Designing a minibinder for Listeria p60

The binder covers a tyrosine-rich surface of the probable endopeptidase p60 from Listeria, formed by several loops, the strands beside them and a short helical stretch. The binder has 70 residues and presents its first two helices to this surface.

Target sequence: MTTYKAKTFSNLNKEAKKYLGAKYKYGARGPKSFDCSGYTGYVYEKSVNKKLPRSAKQQYKSAKKVKKANLKKGDLVFFNYGSGIAHVGIYVGSGEMINAENSGVKYSKISSGYWKKYIAGYGRVAELK

Starting binder: SENMTFDELVPLFARLFTRRRAEAEAAGRSEDRLGRIWEGFWAALEIAEREGPGNERAARMLRSLVRLLQ

Nothing here is measured in a lab: all structures and outcomes are computed. Each design mutates the parent sequence, meaning the best binder so far, and is compared with it. Mutated residues are always the binder's.

Problem 1. T18 hydrogen bonds to target S83, R29 has no steady contact, and E49 packs on target G113 and W115 while bonding to the Y114 backbone. Does T18A+R29E+E49D improve the modelled fit?

Solution. Yes, predicted binding improves, and this becomes the parent sequence. A18 only brushes S83, and E29 stays clear of the target. D49 keeps the backbone bond and packs on Y114, while binder E31 gains a hydrogen bond to target Y26. No single mutation can be credited.

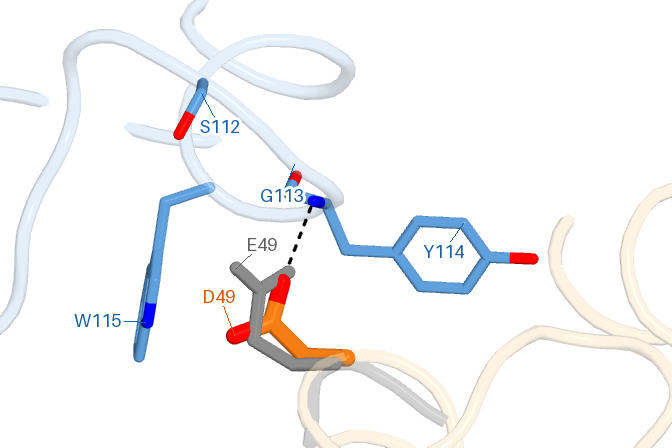
E49D near target G113, Y114 and W115, with the old side chain gray, the new one orange and target residues blue. Only one of the repeated predictions is pictured each time, with dashes for its possible hydrogen bonds; some don't hold up in repeat predictions, and the text doesn't count them.

Problem 2. D7, in the first helix, hydrogen bonds to target Y114. Is predicted binding up, down or flat after D7Q?

Solution. Down. Q7 merely grazes target Y114 and K117. The short, charged aspartate probably accepts the tyrosine's hydrogen bond better than a longer, neutral amide.

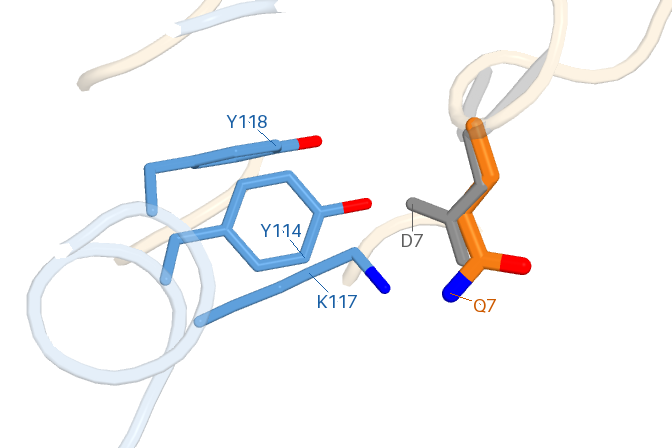
D7Q with target Y114, K117 and Y118.

Problem 3. A14 packs on target Y81 and G82, and G35 brushes target Y26. E46 bonds to the backbone of target N102 and S103, close to the like-charged E101. What is the expected binding consequence of A14L+G35S+E46R?

Solution. Greatly reduced binding is predicted, and the binder finds no reliable placement. All three residues grow, so crowding is plausible, but the cause cannot be isolated.

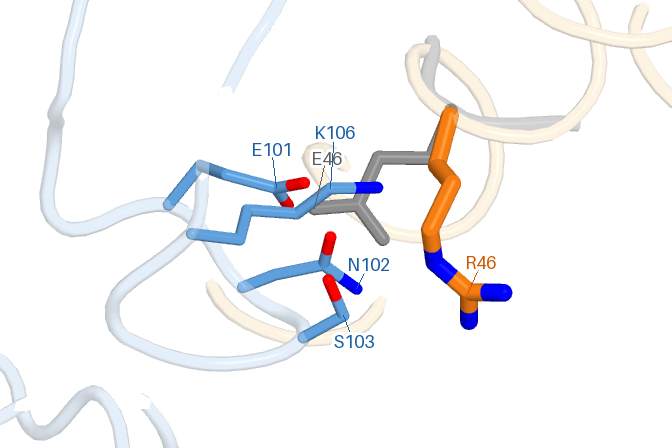
E46R with target E101, N102, S103 and K106.

Problem 4. The methyl group of A14 rests on target Y81 and G82. Is A14G predicted to bind better than, worse than or the same as the parent sequence?

Solution. Far worse. G14 loses that packing and just skims target S83. The methyl likely fills a small space, and glycine may also destabilize the first helix.

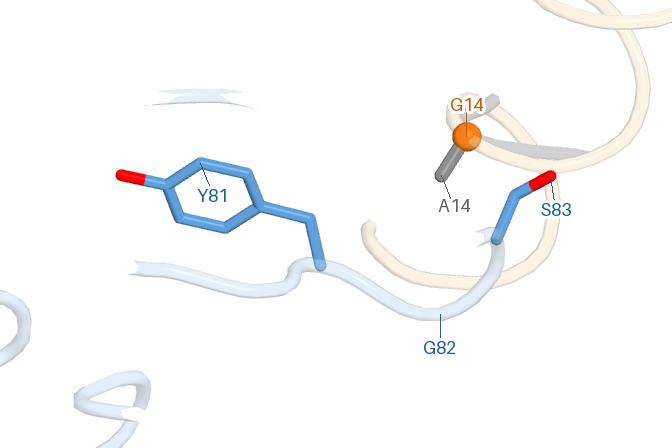
A14G with target Y81, G82 and S83.

Problem 5. L9 has no lasting contact, loop residue E31 bonds to and packs on target Y26, and D49 packs on target Y114 and bonds to its backbone. Could L9M+E31S+D49E give a tighter predicted hold?

Solution. No, the modelled hold stays similar, and the parent sequence is kept. M9 remains off the interface, and S31 hardly reaches Y26. E49 keeps the backbone bond and packs on target G113, Y114 and W115. Either these changes matter little or they offset one another.

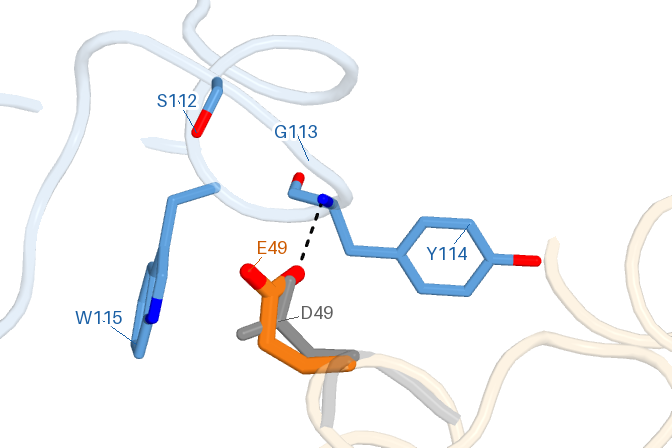
D49E with target S112, G113, Y114 and W115.

Problem 6. P53, in the loop after the second helix, packs on target Y114. Is P53G predicted to be harmful or helpful?

Solution. Neither, apparently, so proline stays. G53 scarcely meets Y114, and binder L45 also stops packing on it. These contacts seem dispensable, perhaps because other binder residues still surround the ring.

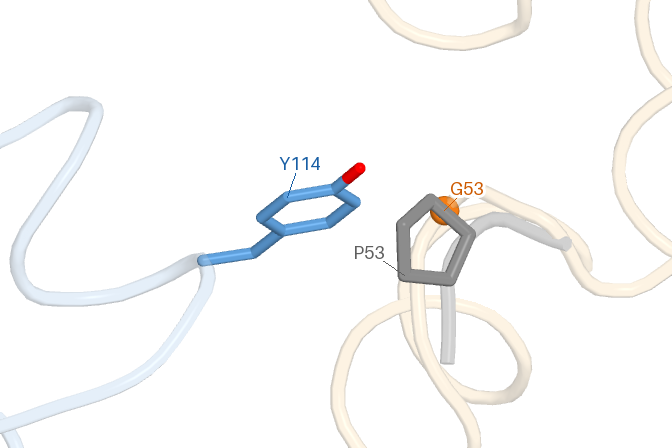
P53G with target Y114.

Problem 7. E46 bonds to the backbone of target N102 and S103 and lies near the negative charge of target E101. Does E46Q improve modelled complementarity?

Solution. No, predicted binding is about unchanged, and glutamate stays. Q46 hydrogen bonds to E101 in place of the backbone. Relief from charge repulsion may roughly balance the lost bonds.

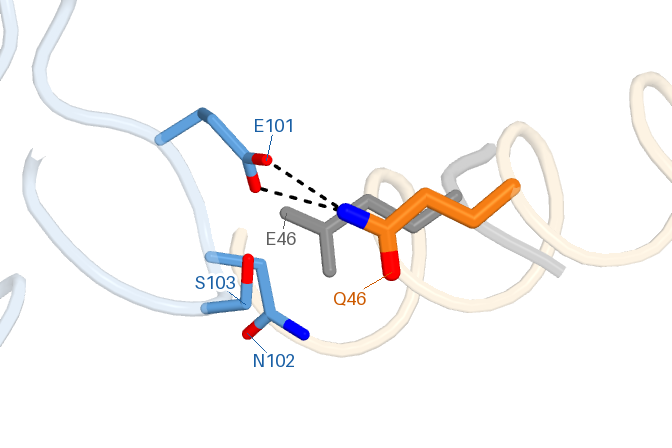
E46Q with target E101, N102 and S103.

Problem 8. F6, early in the first helix, packs on target Y114. Does F6W send predicted binding up, down or leave it flat?

Solution. Down. W6 loses that packing and only brushes target Y118. Binder D7 trades its bond to Y114 for a salt bridge with target K117. The larger ring probably cannot settle where phenylalanine does.

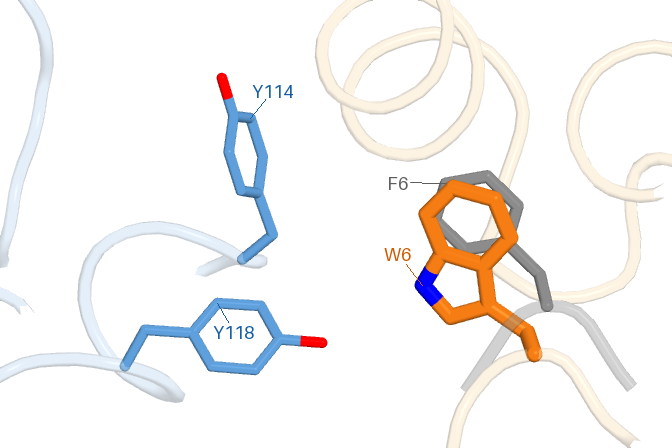
F6W with target Y114 and Y118.

Problem 9. F41, in the second helix, packs on target Y81. How would you summarise the predicted effect of F41L?

Solution. Reduced binding in the model. L41 hardly reaches Y81. Binder F17 also loses its packing on target Y26, and binder W38 loses its packing and hydrogen bond with target Y24. The phenyl ring seems to support a whole aromatic cluster.

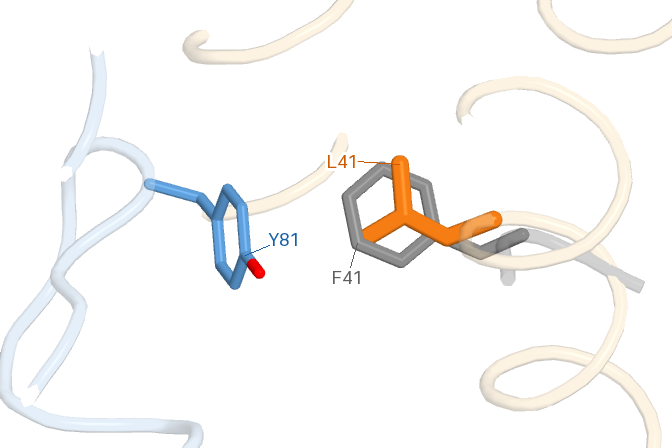
F41L with target Y81.

Problem 10. E39 packs on target Y24 and bonds to the backbone of target Y26. Is E39D expected to bind better, worse or the same?

Solution. Worse. D39 makes only glancing contact with target Y24 and N102. The charge is unchanged, so the missing methylene, and the reach it provides, is the likely cause.

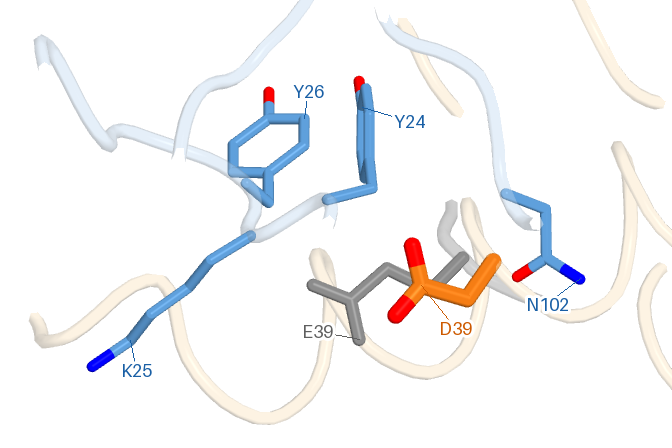
E39D with target Y24, K25, Y26 and N102.

Problem 11. A59, in the third helix, has no steady contact with the target. Could A59R tighten the predicted hold?

Solution. Yes, the modelled hold is tighter, and A59R joins the parent sequence. R59 makes no steady contact either. Elsewhere, binder D7 gains a salt bridge with target K117, binder L45 moves its packing from target Y114 to W115, and binder E46 packs on target S103. Any effect is presumably indirect, as the arginine's own contacts do not explain it.

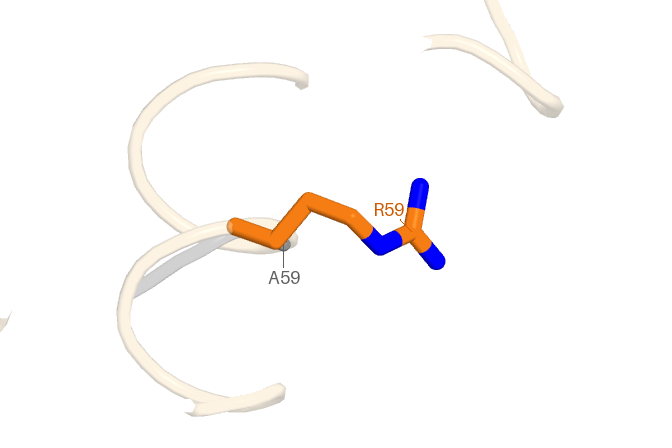
A59R, with no target residue near enough to draw.

Problem 12. V10 packs on target Y81 and Y118. E46 bonds to target N102 and S103, and D49 bonds to and packs on target Y114 and W115. In the model, is V10W+E46N+D49M harmful or helpful?

Solution. Very harmful, apparently: no dependable binding arrangement emerges. Tryptophan may be too bulky between the tyrosines, and methionine cannot replace aspartate's hydrogen bonds, but the three effects cannot be separated.

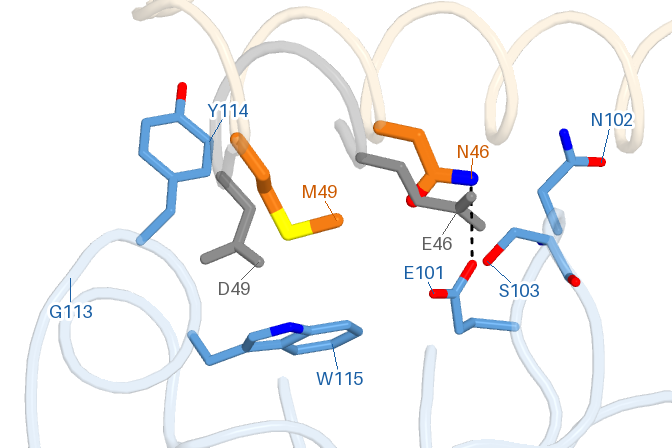
E46N and D49M with target E101, N102, S103, G113, Y114 and W115.

Problem 13. F6 lays its ring against target Y114. Does F6N improve the modelled fit?

Solution. No, predicted binding worsens. N6 only grazes Y114, and binder L45 and D49 lose their contacts with target W115. Together with F6W, this suggests that the site suits a nonpolar ring of phenylalanine's size.

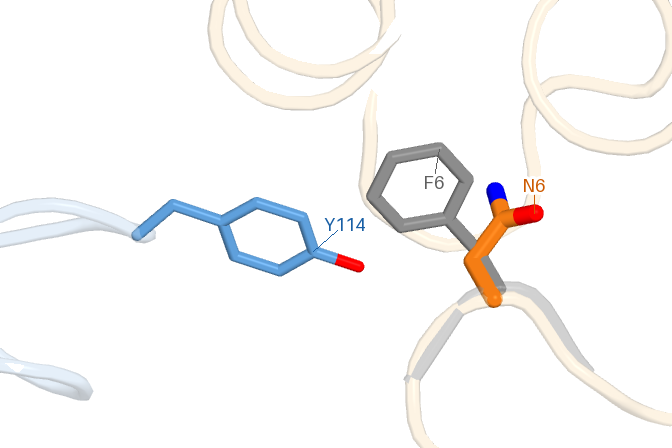
F6N with target Y114.

Problem 14. W42, midway along the second helix, packs on target H87, E101, N102 and W115. Up, down or flat: what happens to predicted binding after W42M?

Solution. Up, and W42M enters the parent sequence. M42 lightly touches those four residues plus target Y24, Y81 and A100. Binder R15 gains a backbone hydrogen bond with target S83, and binder E39 and A43 gain packing on target Y26 and N102, respectively. The salt bridge to K117 and some contacts with W115 disappear. A slimmer, flexible side chain may let the helices settle more comfortably.

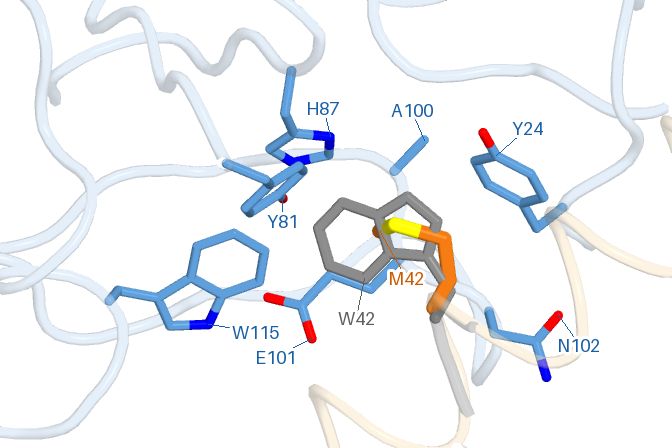
W42M with target Y24, Y81, H87, A100, E101, N102 and W115.

Problem 15. F6 packs on target Y114, A18 brushes target S83, and M42 sits loosely among target Y24, H87, N102 and their neighbors. What does F6Y+A18R+M42R do to predicted binding?

Solution. It is greatly reduced. Y6 scarcely contacts Y114. R18 bonds to the S83 backbone but approaches the like-charged target K57. R42 packs on Y24, H87 and N102 and bonds to H87 and the backbone of target A100. Repulsion, burial of a charge and lost ring packing could each outweigh the new bonds.

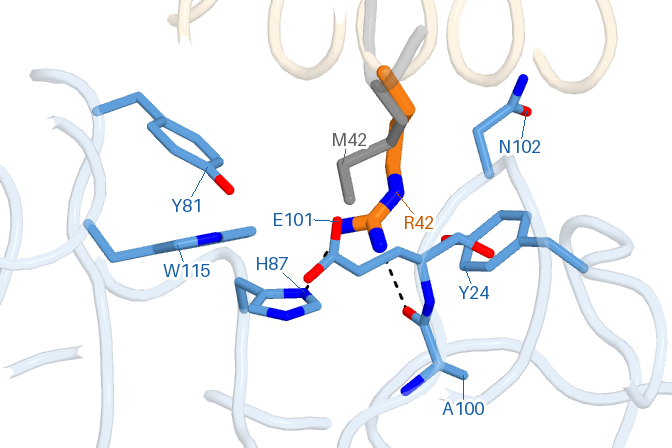
M42R with target Y24, Y81, H87, A100, E101, N102 and W115.

Problem 16. D49 bonds to the backbone of target Y114 and packs on Y114 and W115. Is D49E alone predicted to be better, worse or the same?

Solution. About the same, so aspartate stays. E49 still packs on both rings and now bonds to target S108 and W115, though it nears the negative target E101. Either acid seems to serve, which cautions against crediting E49D for the first design's gain.

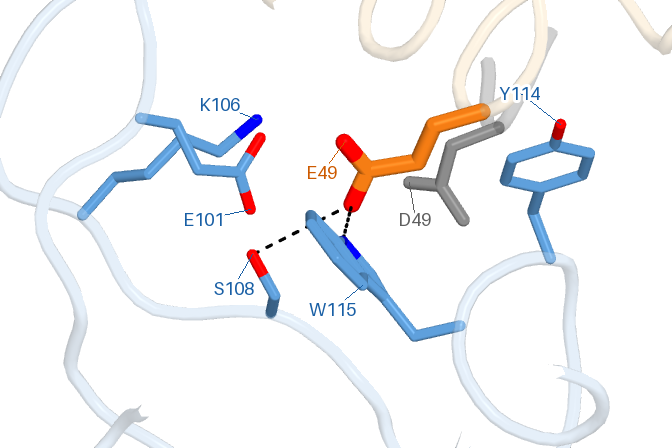
D49E with target E101, K106, S108, Y114 and W115.

Problem 17. A14 sits against target Y81 and G82. Could A14T give a tighter hold in the model?

Solution. No, the predicted hold is looser. T14 keeps Y81 and adds a hydrogen bond to target S83, but no longer packs on G82. Since glycine also fares poorly, the space appears to suit a single methyl group.

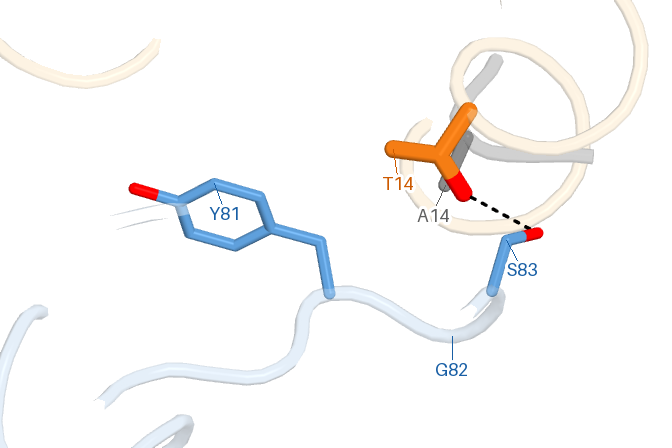
A14T with target Y81, G82 and S83.

Problem 18. D7 hydrogen bonds to target Y114 and packs on target K117. Is D7M expected to harm or help binding?

Solution. Harmful, apparently. M7 still packs on K117 but forms no hydrogen bond. Binder D49 loses its bond to the Y114 backbone, binder P53 its packing on that ring, and binder R15 its bond with target S83. As with D7Q, the result suggests that aspartate helps position Y114.

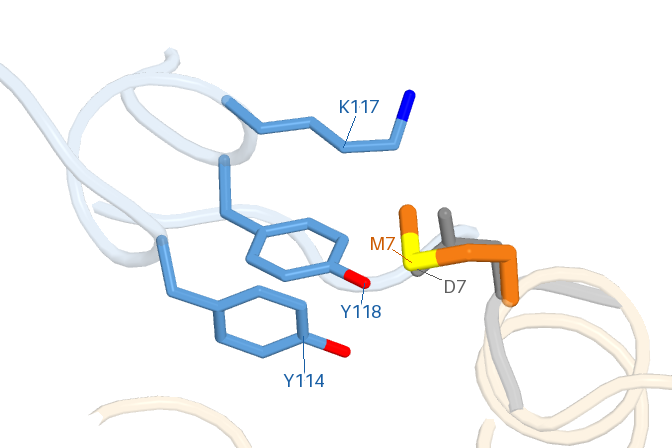
D7M with target Y114, K117 and Y118.

Problem 19. With M42 in place, E39 packs on target Y24 and Y26 and bonds to the Y26 backbone. Does E39D improve modelled complementarity in this setting?

Solution. No, predicted binding worsens. D39 keeps the backbone bond and the packing on Y24, but loses the packing on Y26. In both settings, the shorter acid seems to cover these tyrosines less well.

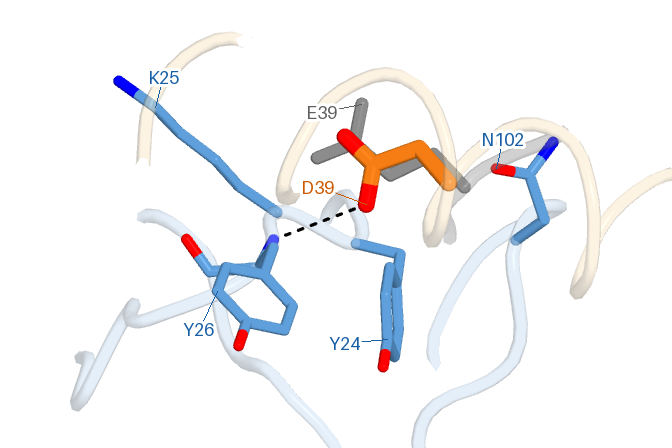
E39D with target Y24, K25, Y26 and N102.

The best design overall is the one from Problem 14, carrying T18A+R29E+W42M+E49D+A59R. Its interface is modelled with confidence, and it is predicted to bind far better than the starting binder.

Final binder: SENMTFDELVPLFARLFARRRAEAEAAGESEDRLGRIWEGFMAALEIADREGPGNERARRMLRSLVRLLQ

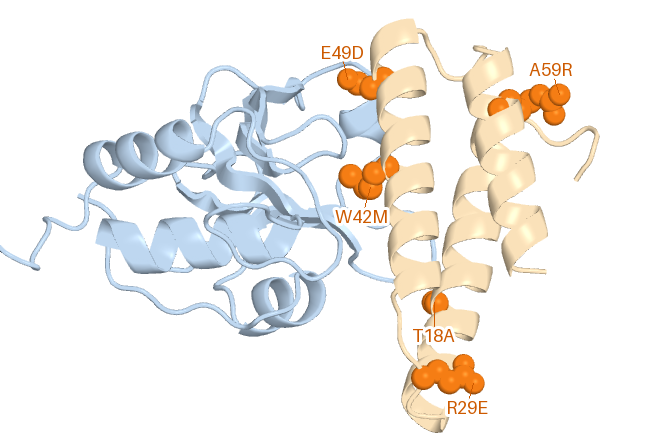
The final complex, with the target pale blue, the binder pale orange and side chains that differ from the start as orange spheres.

The predictions favor a binder that fits closely around the target's tyrosines. At target Y114, they favor phenylalanine at binder position 6, aspartate at 7 and either acid at 49. At target Y81, they favor alanine at 14 and phenylalanine at 41, with binder V10 and L45 adding nonpolar packing. At target Y24 and Y26, they favor the reach of glutamate at 39, beside binder W38, which packs across both rings but is never mutated here.

Near target H87 and N102, the predictions prefer flexible methionine to tryptophan at binder position 42. Position 46 accepts glutamate or glutamine, and 53 tolerates glycine. Arginine at 59 is favored despite lying off the interface.

The predictions argue against resizing binder residues 6 and 14, replacing the aspartate at 7, shortening 39 or removing the ring at 41. Combinations that put bulk at 10 or 14, or arginine at 18, 42 or 46, also fare badly, though the individual causes are unresolved. On this surface, an extra hydrogen bond does not appear to make up for a poorer fit.